Q: The target is an ATPase from Actinomycetota, possibly a single domain of it: MRVTSLFLADHAQAVNGKLYVTGGAWDTINARAFPVTHPHLSVCLALEVGWEDHNREVRVEVKLLDADGRSLLPGPVGGVTTARRGPDAEPGDTTPLLLVFNLLGLRFDRPGDNTVSVEIDGVPSGHVRLKVRQRGAHPQPPAP

The starting binder is a nanobody, with residues numbered sequentially along each chain: EVQLVESGGGLVQAGGSLRLSCVASGIELSYFQQAWYRQPPGNERDWVATILGPRADYADSVKGRFTVSRDNAKNTLYLQMNSLEPEDTATYYCWDNQRNIWGQGTLVTVSS

Here is the predicted structure of the unmutated complex.
């Protein structure tokens, strides 16, 4: 079982074997001042379920770590699900398992490079960067 | 249709207890992350407690007083609130992470 997609979105939902994504695949939050609270983002995950993974319990954990490796999440984020191959699968087939994890009320005290990390059954299995940048100062008027 | 419905809120004196319930329909709560949030009057929604499988985590302000649990047979999430304080006054919401859905909220008022 391996990660085939991992990305951030403004919103997403996994329904009937499809991801429905709004504002996907970005990696940067721009803020004028700090601290800032980002109200919501979705972590979108696709796993490849192999023939041998059928009925296997899968534990997924999502972490958000700052540059010092400290968690920015107030509590754990994750889930436990059972991997299923498709009803018409044949030996050697793979089936996508689609998961969405929503992060709410993310507080950033300063600009920096953060990491969204995914562990599957305790094993680091993917990551994406979440950059937070200070923006909003206009350039100084040019000298006459 | 996926729906979460909270109940069990009400008026209680400081030091009292309440148990909130959140009944889910159209979604199975077992093994995925759910949480309780609260919105004090005139304030933003704050995280209270999270349940993730057998593990529960709590905001510092409620540790030792509140307990989250889930009854998978009834597809119901609970929040047991003990030693209530006036600052616990808020509308309490249950939330399911997988679907990003909220209940309608249930009001808890703690009088001094």
């Amino acid at each position: 079982m391996r990660v085939t997609s991992l990305f951030l979105a403004d919103h997403a939902q996994a329904v009937n074997g499809k991801l429905y994504v709004t504002g996907g695949a970005w990696d940067t939050i721009n803020a004028r001042a700090f601290p800032v609270t980002h109200p919501h983002l979705s972590v979108c995950l696709a796993l490849e379920v192999g023939w041998e993974d059928h009925n296997r319990e899968v534990r997924v954990e999502v972490k958000l770590l700052d540059a010092d490796g400290r968690s920015l999440l107030p509590g754990p984020v994750g889930g436990v699900t059972t991997a299923r191959r498709g009803p018409d699968a044949e030996p050697g087939d793979t089936t996508p398992l689609l998961l969405v994890f929503n992060l709410l009320g993310l507080r950033f005290d300063r600009p920096g490079d953060n990491t969204v990390s995914v562990e599957i059954d305790g094993v680091p299995s993917g990551h994406v960067r979440l950059k937070v940048r200070q923006r909003g100062a206009h350039p100084q008027p040019p000298a006459p | 249709e996926v729906q979460l419905v909270e109940s069990g809120g009400g008026l209680v004196q400081a030091g009292g207890s309440l148990r909130l319930s959140c009944v889910a329909s159209g979604i199975e709560l077992s093994y995925f992350q759910q949480a309780w949030y609260r919105q004090p009057p005139g304030n933003e929604r704050d995280w209270v407690a999270t349940i993730l499988g057998p593990r529960a985590d709590y905001a510092d302000s409620v540790k030792g007083r509140f307990t989250v649990s889930r009854d998978n047979a009834k597809n119901t999430l609970y929040l047991q609130m003990n030693s209530l304080e006036p600052e616990d006054t808020a509308t309490y919401y249950c939330w399911d992470n997988q679907r990003n859905i909220w209940g309608q909220g249930t009001l808890v008022t703690v009088s001094s």

A: All structures and outcomes here are computed predictions, and none has been tested experimentally.

Q: Would the binder swaps Phe32Tyr/Asp57Ser/Asn97Thr help or hurt the interaction?

A: Hurt, badly, according to the prediction. The binder's Asn97, in CDR3, lies against target Phe101 and hydrogen-bonds with Asn102, while its Asp57 rests on target Pro76 and its Phe32 makes only glancing contact. The variant has no reliable pose to show which swap is responsible. The starting design remains the template, meaning the best design so far, on which each trial builds.

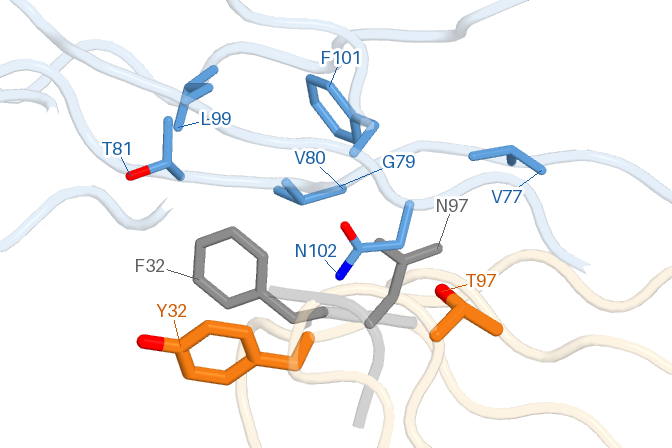
Asn97Thr and Phe32Tyr are shown with old side chains in gray, new ones in orange, and target residues, including Val80, Phe101 and Asn102, in blue. The close-ups each come from a single predicted structure, whose polar contacts are dashed; some don't hold up in repeat predictions, and the text doesn't count them.

Q: Is binding increased, decreased or unchanged by Tyr31Asp/Phe32Trp/Leu52Trp?

A: Increased, in the model, and this becomes the template. In CDR1, Trp32 sits against target Leu99, which phenylalanine only grazes. In CDR2, Trp52 keeps leucine's contact with target Gly78 and Gly79 and also reaches Arg59 and Glu61. Glycines leave the backbone exposed, which plausibly suits a broad, flat ring. Binder Asp31 keeps the backbone hydrogen bond to target Val80 but loses tyrosine's packing, and binder Gln33 loses a bond to target Gly78. No single swap can take the credit.

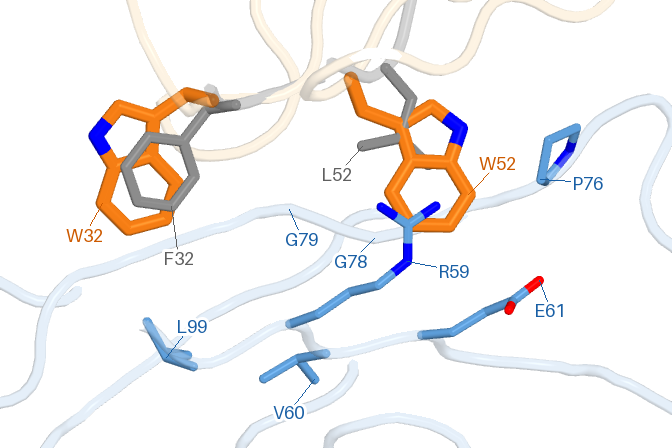
Leu52Trp and Phe32Trp appear with target Arg59, Glu61, Gly78, Gly79 and Leu99.

Q: Would the nanobody bind better or worse after Gly53Leu/Ala56Thr/Arg99Glu?

A: Much better, the prediction says, so all three carry forward. The backbone of Leu53, in CDR2, hydrogen-bonds to target Arg59, whereas glycine merely brushes Val80. Neither Thr56 nor Glu99 contacts the target steadily. Elsewhere, binder Trp32 gains a hydrogen bond to the target's Val80 backbone, Gln33 pairs backbones with target Gly78, and Thr50 meets target Gly75, while Gln33 and Asp57 let go of target Pro76. A better fit along this target strand may explain the gain.

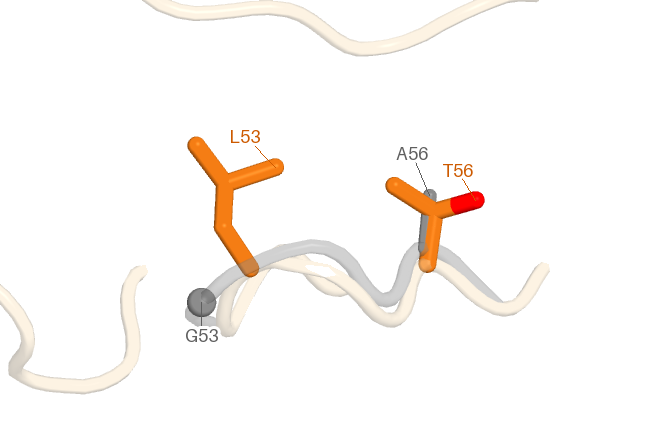
Gly53Leu and Ala56Thr are shown with the old binder laid onto the new pose.

Q: Does Gln33Leu/Leu53Phe/Asn100Ser retain, exceed or fall short of the template's binding?

A: It is predicted to fall far short, with no dependable pose. In the template, binder Gln33 lies on target Val77, and Asn100 in CDR3 hydrogen-bonds to target His40. Serine may be too short for that bond, though either accompanying swap could also be responsible.

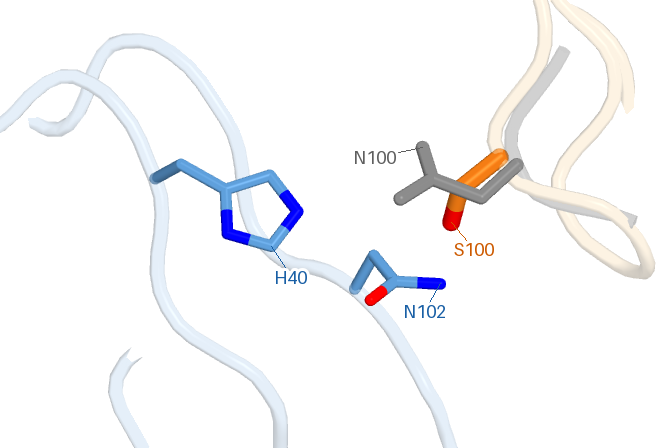
Asn100Ser is laid onto the earlier design's pose beside target His40 and Asn102.

Q: What would you anticipate from Pro54Glu/Asp57Gly?

A: A predicted improvement, making this the template. Both swaps are in CDR2. Pro54 skims target Arg59, while Glu54 has no steady partner. Asp57 rests on target Gly75, while Gly57 only grazes Pro74 and Pro76. The gain may therefore be indirect, with a more flexible loop letting its neighbors settle: binder Trp52 now hydrogen-bonds to the target's Gly78 backbone, and Leu53 trades its bond to target Arg59 for packing against Val80.

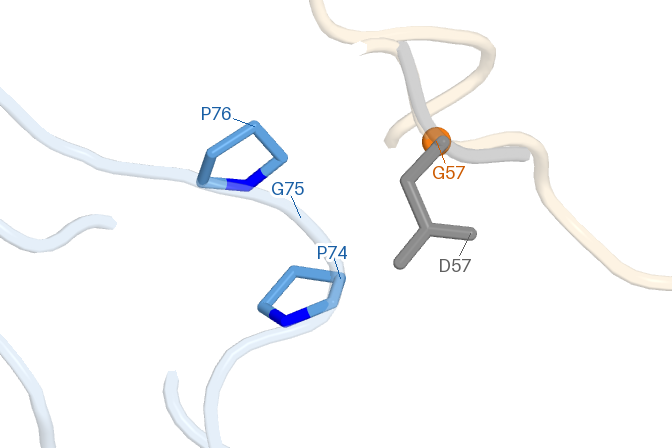
Asp57Gly appears with target Pro74, Gly75 and Pro76.

Q: Would Gln33Leu/Trp52Leu/Leu53Thr help or hurt?

A: Hurt, severely, in the model, which cannot place the variant with confidence. The template's Trp52 spans target Arg59 to Glu61 and Pro76 to Gly79. Leucine lacks both that breadth and the ring nitrogen that donates a hydrogen bond. This is a plausible cost, but it cannot be separated from changing the binder's contacts with target Val77 and Val80.

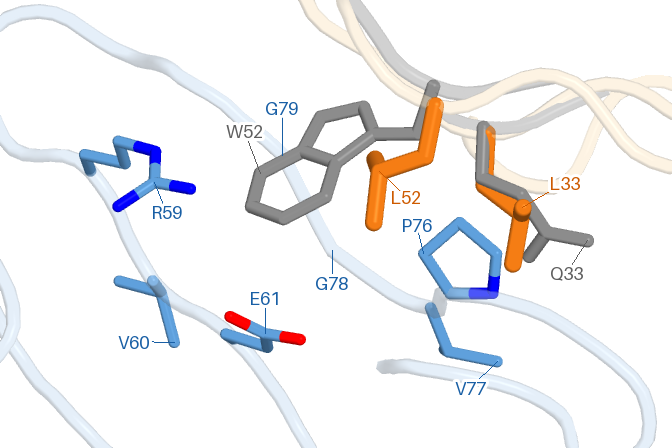
Trp52Leu and Gln33Leu are laid onto the earlier pose near target Arg59, Glu61, Val77 and Gly78.

Q: How would you classify binding after Asp31Glu/Gly57Leu/Asn100Arg: increased, decreased or unchanged?

A: Sharply decreased, by prediction, and no trustworthy pose emerges. Arginine may be too long where binder Asn100 meets target His40 and Asn102. Leucine at binder position 57 could also crowd the target's proline-rich loop or restrict CDR2.

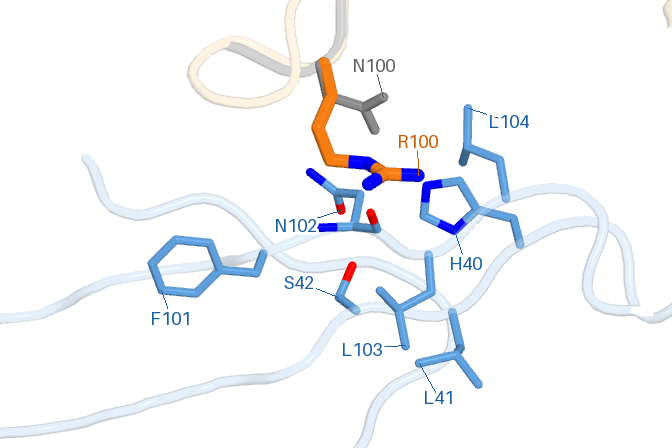
Asn100Arg is laid onto the earlier pose near target His40, Asn102 and Leu104.

Q: Is binding better or worse with Gly57Ile/Asn100Leu?

A: Far worse, as computed, and the pose is uncertain. Leucine is close to asparagine in size, but its side chain cannot hydrogen-bond to target His40. Isoleucine puts a branched group where the binder has flexible glycine. Either could matter.

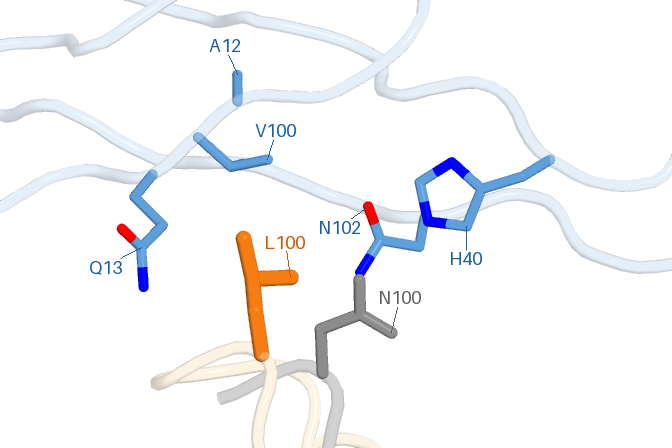
Asn100Leu appears with target Gln13, His40 and Asn102.

Q: Does Gln33Ile/Gly57Leu/Trp95Met match, exceed or fall short of the template?

A: Its expected binding falls far short. The template's Trp95, in CDR3, lies against target Asn102 and Leu104, and flexible methionine may cover that surface less well. With binder Gln33 and Gly57 also replaced and no reliable pose, the cause stays open.

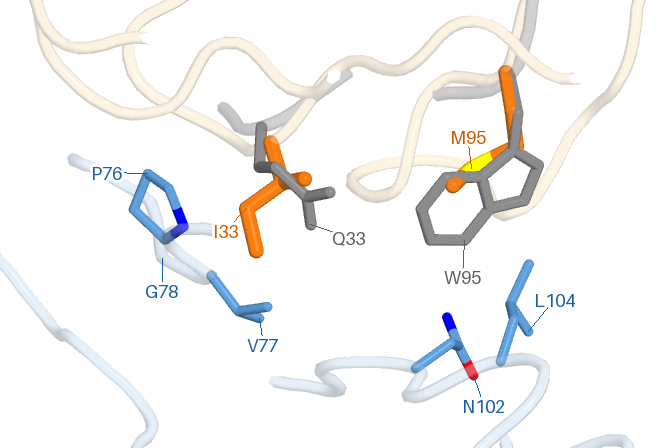
Gln33Ile and Trp95Met are laid onto the earlier pose near target Val77, Asn102 and Leu104.

Q: What outcome would you expect from Asp31Ala/Asn97Tyr?

A: A steep predicted decline, without a settled pose. Binder Asn97 engages target Asn102 through both backbone and side-chain hydrogen bonds, and bulky tyrosine probably cannot reproduce that close arrangement. Alanine could in principle keep binder Asp31's backbone bond to target Val80, but its effect is not isolated.

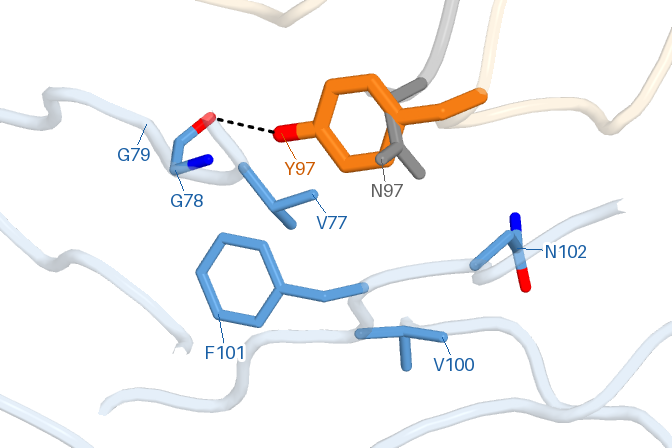
Asn97Tyr appears with target Val77, Phe101 and Asn102.

Q: My colleague thinks Asp31Tyr/Asn97Asp/Asn100Arg binds more poorly than the template. Is that so?

A: Yes, much more poorly in the prediction, which gives no convincing pose. Tyr31 is compatible with the starting interface, so suspicion leans toward CDR3. There, charged side chains replace the neutral amides that bond with target Asn102 and His40.

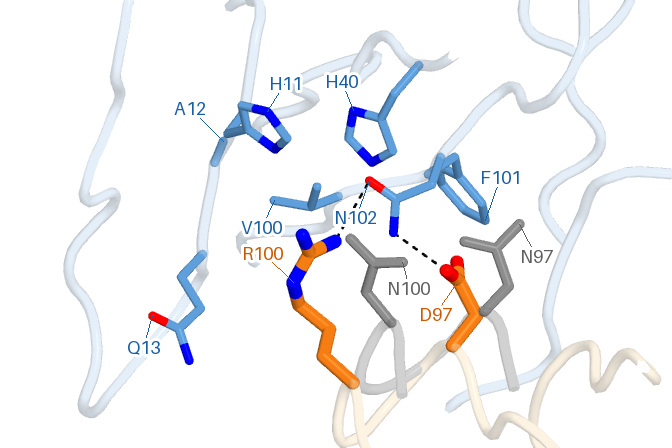
Asn97Asp and Asn100Arg appear with target His40, Phe101 and Asn102.

Q: Would Asp31Val/Gln33Leu/Asn100Ser help or hurt?

A: Hurt greatly, as modelled, leaving the binder's placement unresolved. The swaps alter the CDR1 residues that pair with the backbone of target Val80 and Gly78, along with the partner of target His40. Gln33Leu and Asn100Ser also occur together in an earlier steep drop, which implicates the pair without separating them.

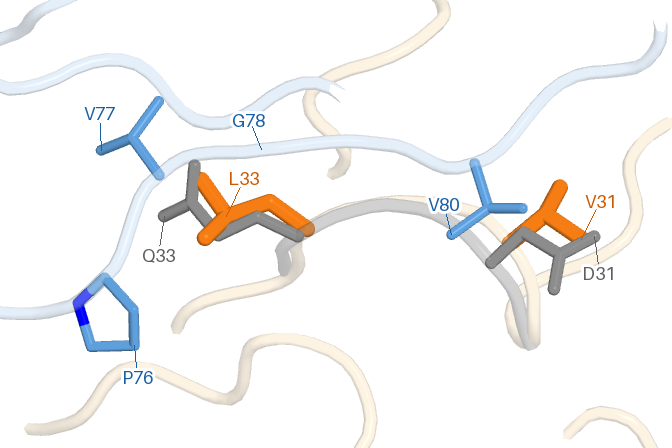
Gln33Leu and Asp31Val are laid onto the earlier pose near target Val77, Gly78 and Val80.

Q: Does Trp52Tyr/Arg55Thr/Asn97Asp leave binding increased, decreased or unchanged?

A: Greatly decreased, by prediction. Binder Tyr52 still covers target Pro76 to Gly79, but loses tryptophan's bond to Gly78 and its reach across Arg59 to Glu61. Binder Thr55 keeps contact with target Pro76 but gives up the salt bridge to Glu61, and Asp97 retains only part of the bonding to target Asn102. Binder Trp32 also loses its bond to target Val80. These losses probably add up.

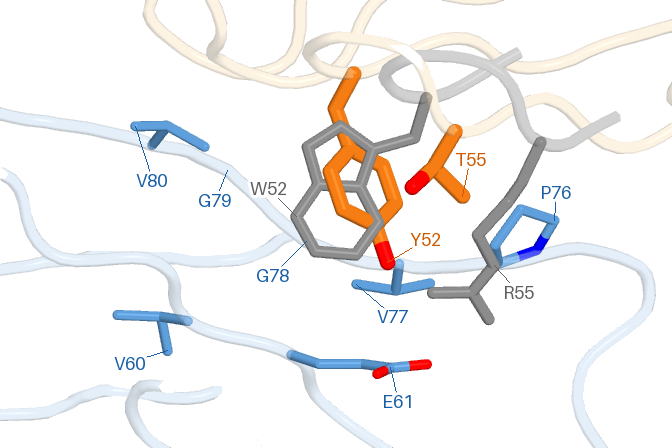
Trp52Tyr and Arg55Thr appear with target Val60, Glu61, Pro76 and Gly78.

Q: Would binding be better or worse after Asp31Lys/Gly57Ser/Asn97Gly?

A: Much worse, the model suggests. Binder Gly97 hardly reaches target Asn102, and asparagine's hydrogen bonds vanish. The binder's Trp95 also loses that residue, and its framework Tyr37 loses target Leu104. Binder Lys31 keeps the backbone bond to target Val80 without the packing. New contacts, including a bond from Ser57 to the target's Pro74 backbone, apparently cannot compensate.

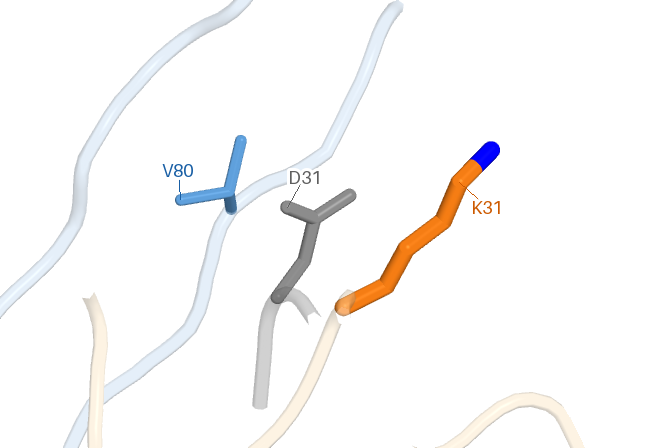
Asp31Lys appears beside target Val80.

Q: Does Trp32Phe/Arg55Lys/Gly57Glu retain, exceed or fall short of the template's binding?

A: It falls short in the prediction, plainly but less drastically. Binder Phe32 still meets target Gly79 and Phe101, but loses Leu99 and the hydrogen bond to Val80, consistent with a smaller ring lacking a donor. Binder Lys55 preserves the salt bridge to target Glu61, which may limit the damage, and Glu57 rests on target Gly75.

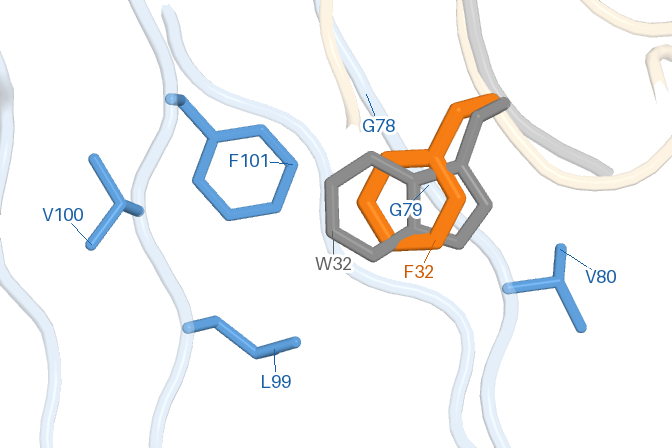
Trp32Phe appears with target Gly79, Val80, Leu99 and Phe101.

Q: What would you anticipate from Trp32Ile/Glu99Thr?

A: A large predicted decline. Like phenylalanine, binder Ile32 keeps target Gly79 and Phe101 but loses Leu99 and the Val80 bond. Binder Thr50 also leaves target Gly75 and Pro76, although Trp47 picks up Gly75. Binder residue 99 only brushes target Gln13 either way, so losing tryptophan seems the likelier cause.

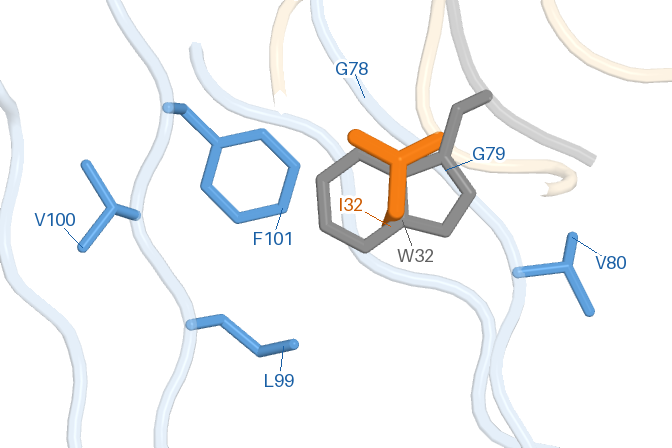
Trp32Ile appears with target Gly79, Val80, Leu99 and Phe101.

Q: Which design is best overall?

A: The template from the fifth trial, predicted to bind far better than the start. It carries Tyr31Asp/Phe32Trp/Leu52Trp/Gly53Leu/Pro54Glu/Ala56Thr/Asp57Gly/Arg99Glu, and its sequence is: EVQLVESGGGLVQAGGSLRLSCVASGIELSDWQQAWYRQPPGNERDWVATIWLERTGYADSVKGRFTVSRDNAKNTLYLQMNSLEPEDTATYYCWDNQENIWGQGTLVTVSS

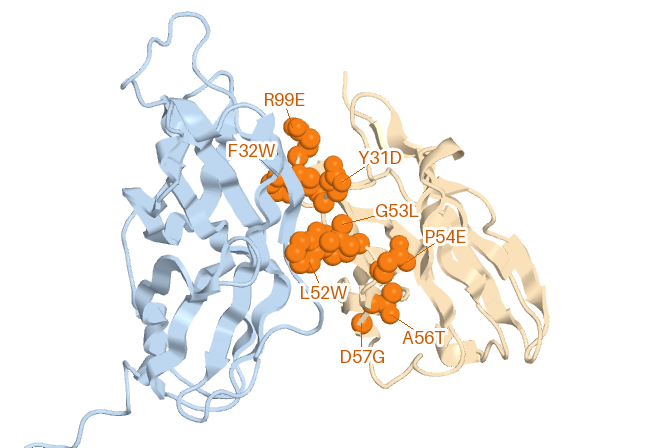
The whole final complex shows the target in pale blue and the binder in pale orange, with side chains that differ from the start as orange spheres.

Q: What does this target want from a binder?

A: The predictions favor tryptophan at binder positions 32 and 52, combining broad packing with hydrogen bonds to the target's backbone at Val80 and Gly78. Binder Asp31 and Gln33 pair with that same strand, Leu53 covers target Val80, and a positive side chain at binder position 55 meets target Glu61. Glycine is favored at binder position 57, beside the target's proline-rich loop.

In CDR3, they favor small neutral amides, with Asn97 bonding to target Asn102 and Asn100 to target His40. The binder's aromatic Tyr37, Trp95 and Trp102 gather around target Leu104.

They argue against shrinking the tryptophans at 32 and 52, putting a hydrophobic residue at 33, adding bulk at 57, or replacing either CDR3 asparagine. Since every trial combines swaps, each of these preferences remains an inference.